The target was 6,7-dimethyl-8-ribityllumazine synthase.

Target sequence: MTDGFAISLVVGAFHRESCETMVSEALSVASALGLDVRDEVWVPGSMEKPLATKRLLERDDIDAVVVLGIIERGETAHGHVMGQAVIQALINLQLETNKPVGVGILGPDILPEQIPPRLGPYAQSAVRAVHAMLIP

Starting minibinder: GAEEARAEIAELLAELDEMIAEVEEVAAEREAEGLPKVSNSRIMQEQDPDALPEAIEKYERARILHTQLDPDDGDEVTRVHIEITAAYMAYRRR

In silico complex, binder last:
């Protein structure tokens, strides 16, 4: 704990089994990189991710947050609008706190068959991106 | 497809780089004049209130396109993720 950066995970419960896979992959990469994962916060859906992320980023002992989840391609405009709003909120949190947020959210335009092959690589990339922003 | 997504991401990142380069010139001028330091995003908003929303839209589009890359090419997925994040974090620099 003394030599690494501290991060937390925020994960949406929508597509829970897939999101559990993403969390597992993120934890594995974080361990390999020497990142200290302080919290694993599960929220009901994507609309709850910005507040949970903000609370974690405001802690002095947290250097970054990785946000994981899935916003499936919707048959209505609601899924797409929600995805845009969530991403914009996360972008603004990085500016407000000067701390990186790794966005491992699949979608909003993702199809069901696109999800399984992306769970690992995209969870891993979110952690690696945060780590890259934290090291000088 | 994946190739088209990569190309559009590259265009969006180039546009973002150009936008931030203009802001960094203003930041340098402010520093030379002894004015208080402010973030790049603040300068962007003060110069053009539409600029920061437009930059956020480009970042958002790039982020969405990132999910369309080839998941079997994990190195590229990671590299592009880093590039998008770095372009975005440039707005927080003074």
């Amino acid at each position: 704990m003394t030599d690494g950066f501290a991060i937390s995970l925020v994960v949406g419960a929508f597509h829970r089994e897939s999101c559990e896979t993403m969390v597992s992959e993120a934890l594995s990469v974080a361990s390999a990189l020497g990142l200290d994962v302080r919290d694993e916060v599960w929220v009901p859906g994507s609309m709850e991710k910005p507040l949970a992320t903000k609370r974690l980023l405001e802690r002095d002992d947290i250097d970054a947050v990785v946000v994981l989840g899935i916003i499936e391609r919707g048959e209505t405009a609601h899924g797409h609008v929600m995805g845009q709003a969530v991403i914009q909120a996360l972008i603004n949190l990085q500016l407000e706190t000067n701390k990186p947020v790794g966005v491992g959210i699949l979608g909003p335009d993702i199809l069901p068959e696109q999800i399984p092959p992306r769970l690992g690589p995209y969870a891993q990339s979110a952690v690696r991106a945060v780590h890259a922003m934290l090291i000088p | 497809g994946a190739e088209e997504a990569r190309a559009e991401i590259a265009e969006l990142l180039a546009e973002l780089d150009e936008m931030i380069a203009e802001v960094e010139e203003v930041a340098a001028e402010r520093e030379a004049e002894g004015l208080p330091k402010v973030s790049n995003s603040r300068i962007m908003q003060e110069q053009d209130p539409d600029a920061l929303p437009e930059a956020i839209e480009k970042y958002e589009r790039a982020r969405i396109l990132h999910t369309q890359l080839d998941p079997d090419d994990g190195d590229e997925v990671t590299r592009v993720h880093i590039e998008i994040t770095a372009a975005y974090m440039a707005y927080r620099r003074r």

All structures and binding effects described here were computed, not observed.

## Variant 1: T67P/M89R

The backbone of binder T67 hydrogen-bonded to target R118, while M89 lay against target Q94, P100 and M133. Predicted affinity decreased sharply with T67P/M89R, and the starting design was kept. The variant could not be placed reliably. Proline may have distorted helix 3, or charged arginine may have suited methionine's site poorly.

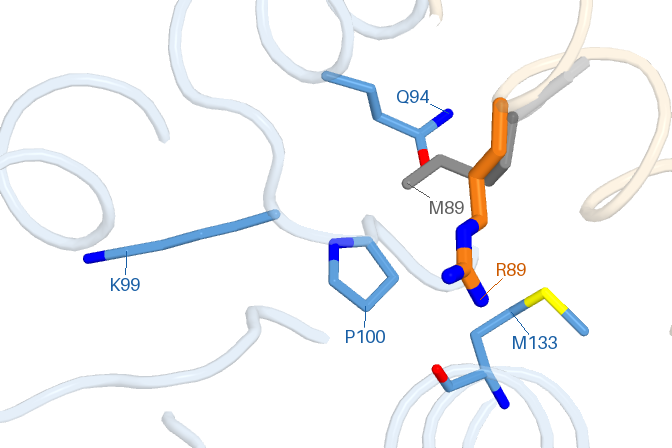
M89R overlaid on the earlier pose, with the old side chain gray, the new one orange, and target Q94, P100 and M133 blue. The close-ups each come from a single predicted structure, whose polar contacts are dashed; the text follows the consensus of the predictions, so the two can differ.

## Variant 2: Y88V

On binder helix 4, Y88 touched target I91 and L95. Y88V brought a large predicted gain and became the best design so far. Valine met target I91 and Q94, while binder E60 and R63 added hydrogen bonds to target Q84 and the V103 backbone, respectively. Removing the bulky ring probably let the helices settle better.

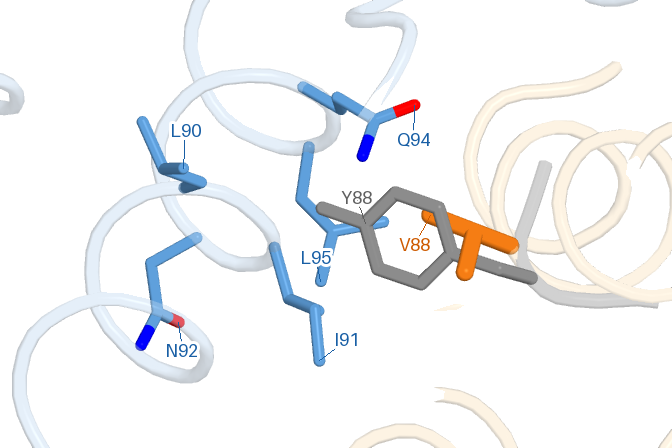
Y88V beside target I91, Q94 and L95.

## Variant 3: Q68T/V88A

Binder Q68 hydrogen-bonded to target Q114, and V88 contacted target I91 and Q94. Q68T/V88A was far inferior by the score. Both shorter side chains only grazed the target, and binder T67 and H81 lost packing too. Alanine was perhaps too small, although either mutation could have been responsible.

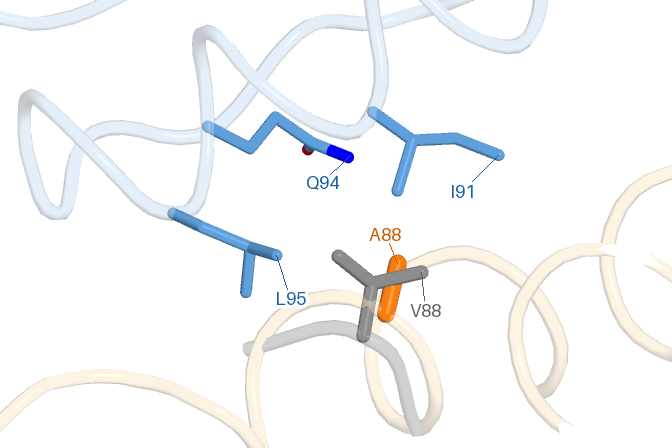
V88A beside target I91, Q94 and L95.

## Variant 4: T67S/R92M

Binder T67 rested on target L106; R92 touched target L95 and N98 and hydrogen-bonded to the L95 backbone. T67S/R92M left predicted affinity about the same and was not kept. Serine bonded to the target backbone at I105 and G107, while methionine preserved arginine's packing without its hydrogen bond. Gains and losses may have balanced.

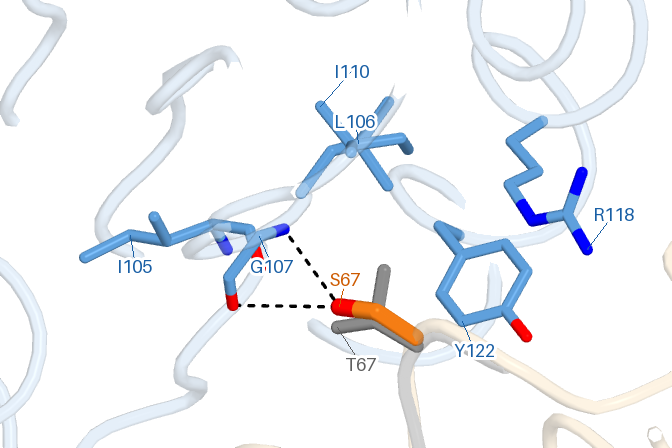
T67S near target I105, L106 and G107.

## Variant 5: T78D/H81N

On binder helix 4, T78 touched target R128, and H81 nestled among target V103, S125, A126 and A129. T78D/H81N was comparable by the score and was set aside. Aspartate formed a salt bridge with target R128, and asparagine retained histidine's hydrogen bonds to target V103 and S125. Reduced packing and binder R63's lost hydrogen bonds possibly offset the bridge.

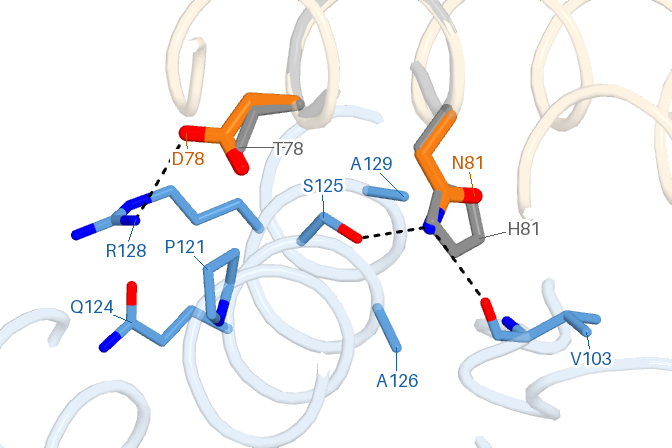
T78D/H81N near target V103, S125, R128 and A129.

## Variant 6: R63H/T67N

On binder helix 3, R63 hydrogen-bonded to the target backbone at V103 and I105, and T67 touched target L106. R63H/T67N gave no clear predicted change and was dropped. Histidine lay against target I87, I91 and V103 without those bonds. Asparagine may have compensated by bonding to the target backbone at I105 and G107.

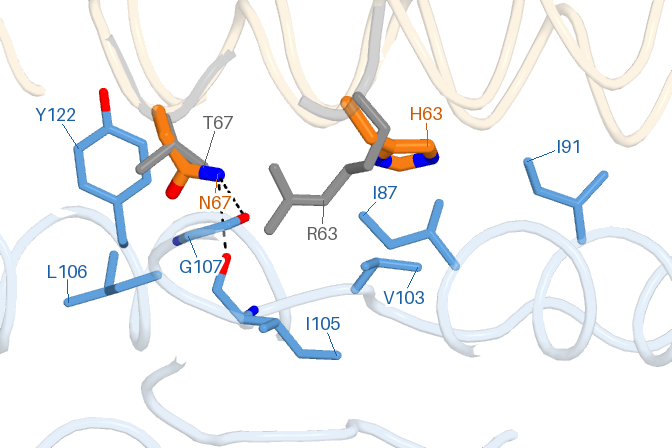
R63H/T67N near target I87, I91, V103, I105 and G107.

## Variant 7: V88L

Binder V88 sat against target I91 and Q94. With V88L, predicted affinity held steady, so valine stayed. Leucine also reached target L95, but binder R63 lost its bonds to the target backbone. The site apparently accommodated a somewhat larger aliphatic group without net benefit.

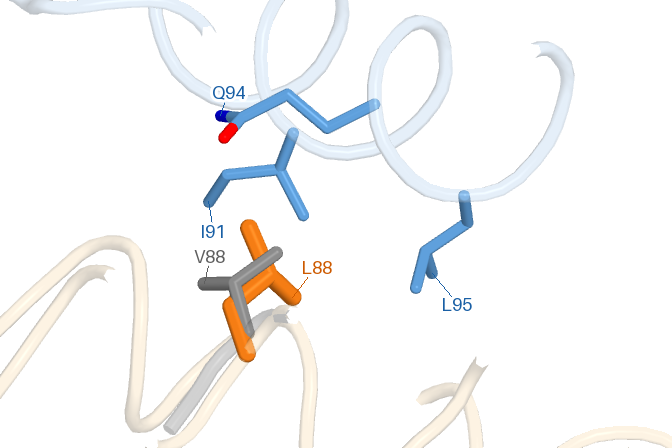
V88L beside target I91, Q94 and L95.

## Variant 8: R63H/R92A

Both binder arginines hydrogen-bonded to the target backbone, R63 at V103 and I105, and R92 at L95. Predicted affinity increased with R63H/R92A, making it the best design so far. Histidine contacted target I87, I91 and V103, alanine still touched target L95 and N98, and binder S41 and I56 gained contact with that leucine. Smaller side chains may have fitted this hydrophobic surface better, though neither mutation was tested alone.

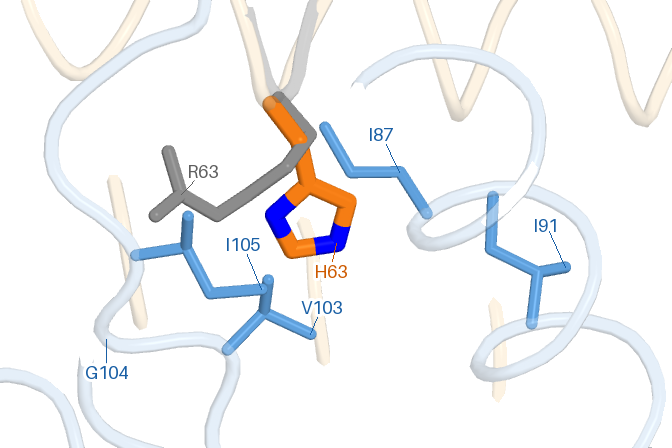
R63H beside target I87, I91 and V103.

## Variant 9: A86L

On binder helix 4, A86 touched target M133. A86L produced a predicted loss. Leucine met the same methionine, but binder S41 lost contact with target L95, and binder E60 lost its bond to target Q84. The extra bulk may have shifted the binder.

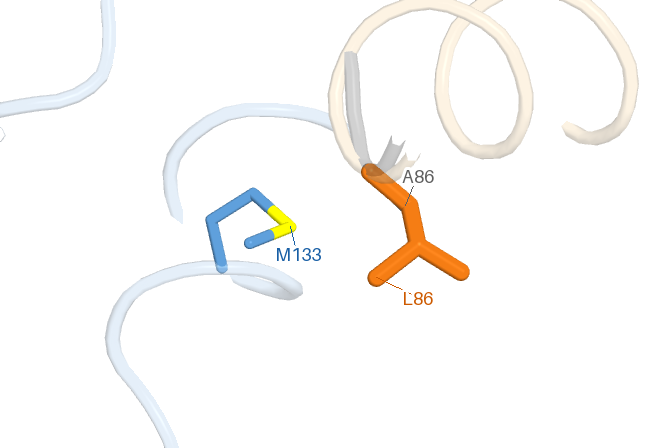
A86L beside target M133.

## Variant 10: E60P/M89V

Binder E60 hydrogen-bonded to target Q84 and Q88, while M89 spanned target N98, K99, P100 and M133. A large predicted loss followed E60P/M89V. Proline maintained packing but lacked the hydrogen bonds, and valine reached only target M133. Lost bonds, helix strain and shorter reach could all have contributed.

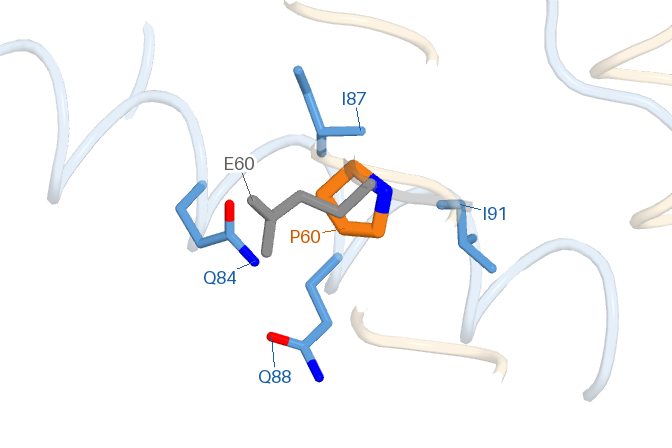
E60P near target Q84, I87, Q88 and I91.

## Variant 11: Y59L/Y91L

Binder Y59 leaned on target I91, while binder Y91 only brushed target L95. Y59L/Y91L was superior by the score and became the best design so far. The leucines touched the same residues as the tyrosines had, so the contacts did not explain the improvement.

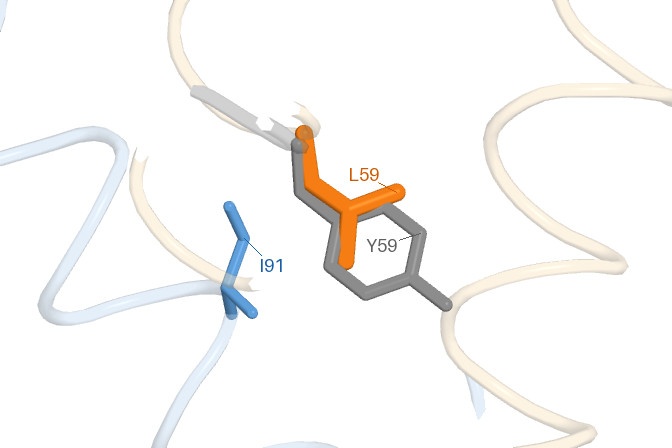
Y59L beside target I91.

## Variant 12: V77Y/V88H

Binder V77 contacted target Y122, and V88 contacted target I91 and Q94. With V77Y/V88H, predicted affinity decreased greatly. Tyrosine additionally reached target P121 and histidine hydrogen-bonded to target Q94, but binder L69 lost its backbone bond to target Y122. Either ring may have crowded a site better suited to an aliphatic group.

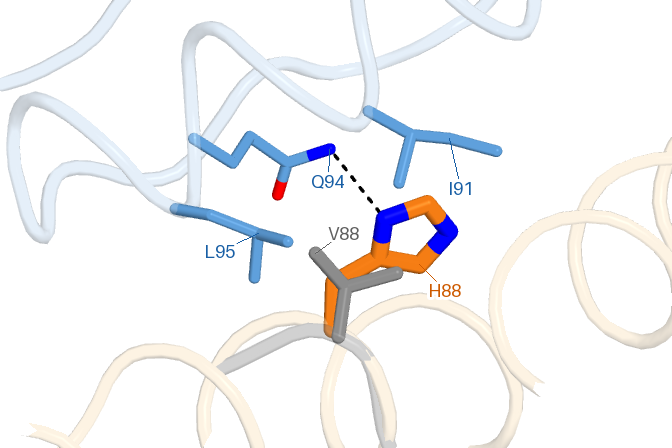
V88H beside target I91, Q94 and L95.

## Variant 13: E57K/L91S

Binder E57 and L91 made only glancing contact with target Q88 and L95, respectively. E57K/L91S was about level by the score and was not retained. Both replacements remained peripheral, which probably explained the tolerance for reversed charge and lost hydrophobicity.

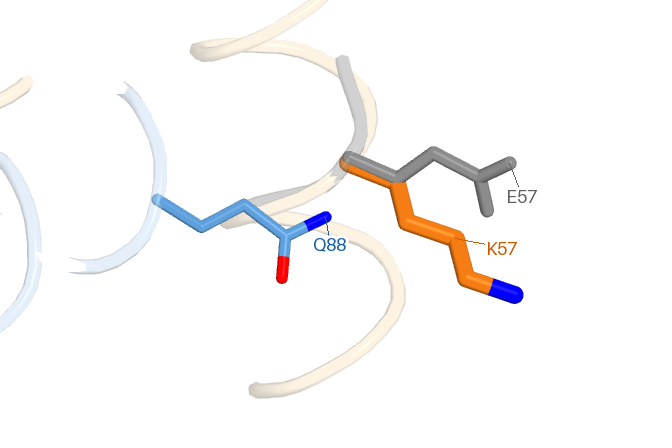
E57K near target Q88.

## Variant 14: E57L/I64K

Binder E57 skimmed target Q88, while I64 rested on target I87 and P108. Predicted affinity hardly moved with E57L/I64K, which was dropped. Leucine stayed peripheral, and lysine formed a salt bridge with target D109. The loss of binder E60's bonds to target Q84 and Q88 may have cancelled any benefit.

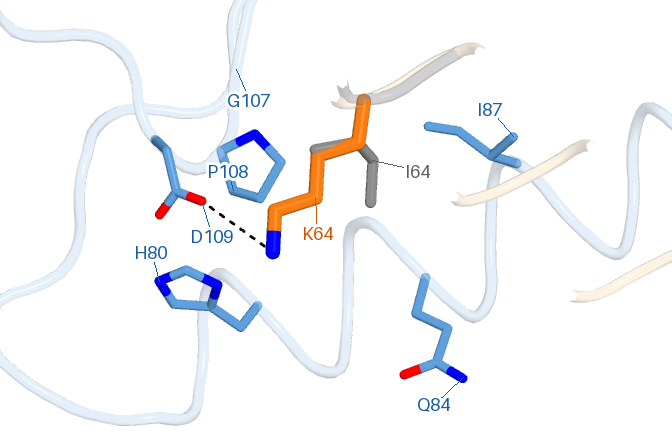
I64K near target I87, P108 and D109.

## Variant 15: Q68R

At the end of binder helix 3, Q68 hydrogen-bonded to target Q114. Q68R yielded neither a predicted gain nor a loss, and glutamine stayed. Arginine gave up the bond and merely grazed target R118 and Y122. That bond therefore seemed dispensable, making V88A the likelier cause of the predicted loss in variant 3.

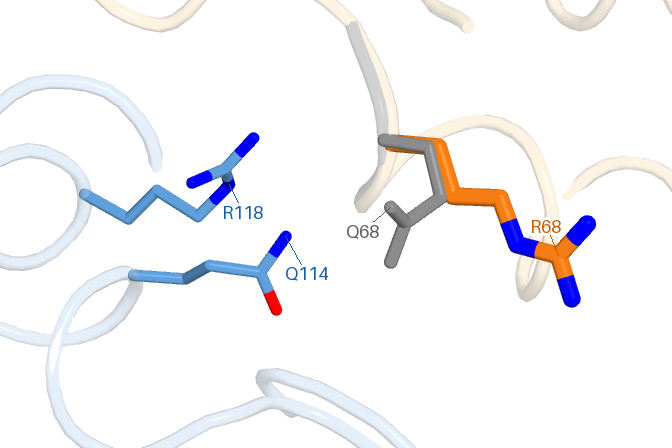
Q68R near target Q114 and R118.

## Variant 16: H81D/R93H

Binder H81 hydrogen-bonded to target S125 and the V103 backbone; R93, just beyond helix 4, scarcely reached target N98. H81D/R93H left predicted affinity essentially unchanged and was not adopted. Aspartate kept the bond to target S125 and exchanged the V103 backbone for that of A126, while H93 remained marginal. The preserved serine bond may explain the tolerance.

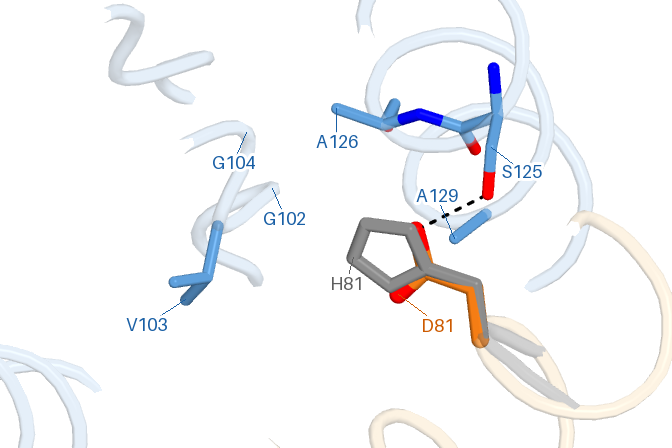
H81D among target V103, S125, A126 and A129.

## The final design

Variant 11 was the best overall. It carried Y59L/R63H/Y88V/Y91L/R92A and was far superior to the start by the score, with a confidently predicted interface.

Final sequence: GAEEARAEIAELLAELDEMIAEVEEVAAEREAEGLPKVSNSRIMQEQDPDALPEAIEKLERAHILHTQLDPDDGDEVTRVHIEITAAVMALARR

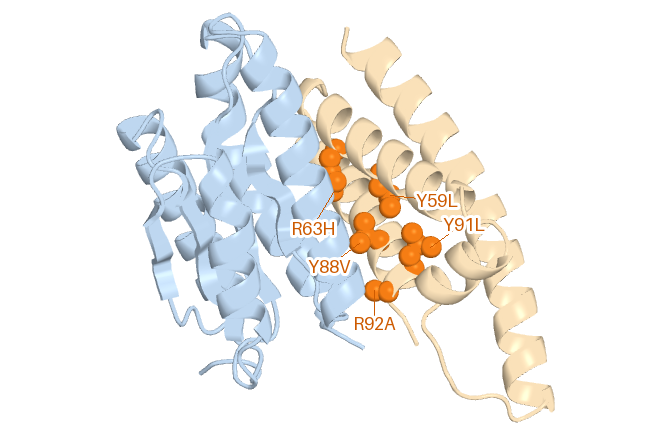
The final complex, with the target pale blue, the binder pale orange, and side chains that differ from the start as orange spheres.

The predictions favored a binder whose helices 3 and 4 covered the hydrophobic target residues I87, I91, L95, V103 and M133 with moderately sized side chains. The clearest preference was for valine or leucine over tyrosine at binder position 88. Leucines at binder positions 59 and 91 were favored as a pair, as was H63 with A92. Against target M133, the preferred arrangement kept a small residue at binder position 86 and a long, uncharged one at 89.

Polar contacts completed the modelled interface: binder E60 bonded to target Q84 and Q88, and the backbone around binder positions 66 to 69 engaged target R118 and Y122. At binder position 81, histidine, asparagine and aspartate each bonded to target S125. Variants with added salt bridges brought no net predicted gain.

The predictions argued against extra bulk at binder position 86 and tyrosine at 88. Less certainly, because the mutations came in pairs, they disfavored proline in helix 3, tyrosine at 77, alanine or histidine at 88, and arginine or valine at 89.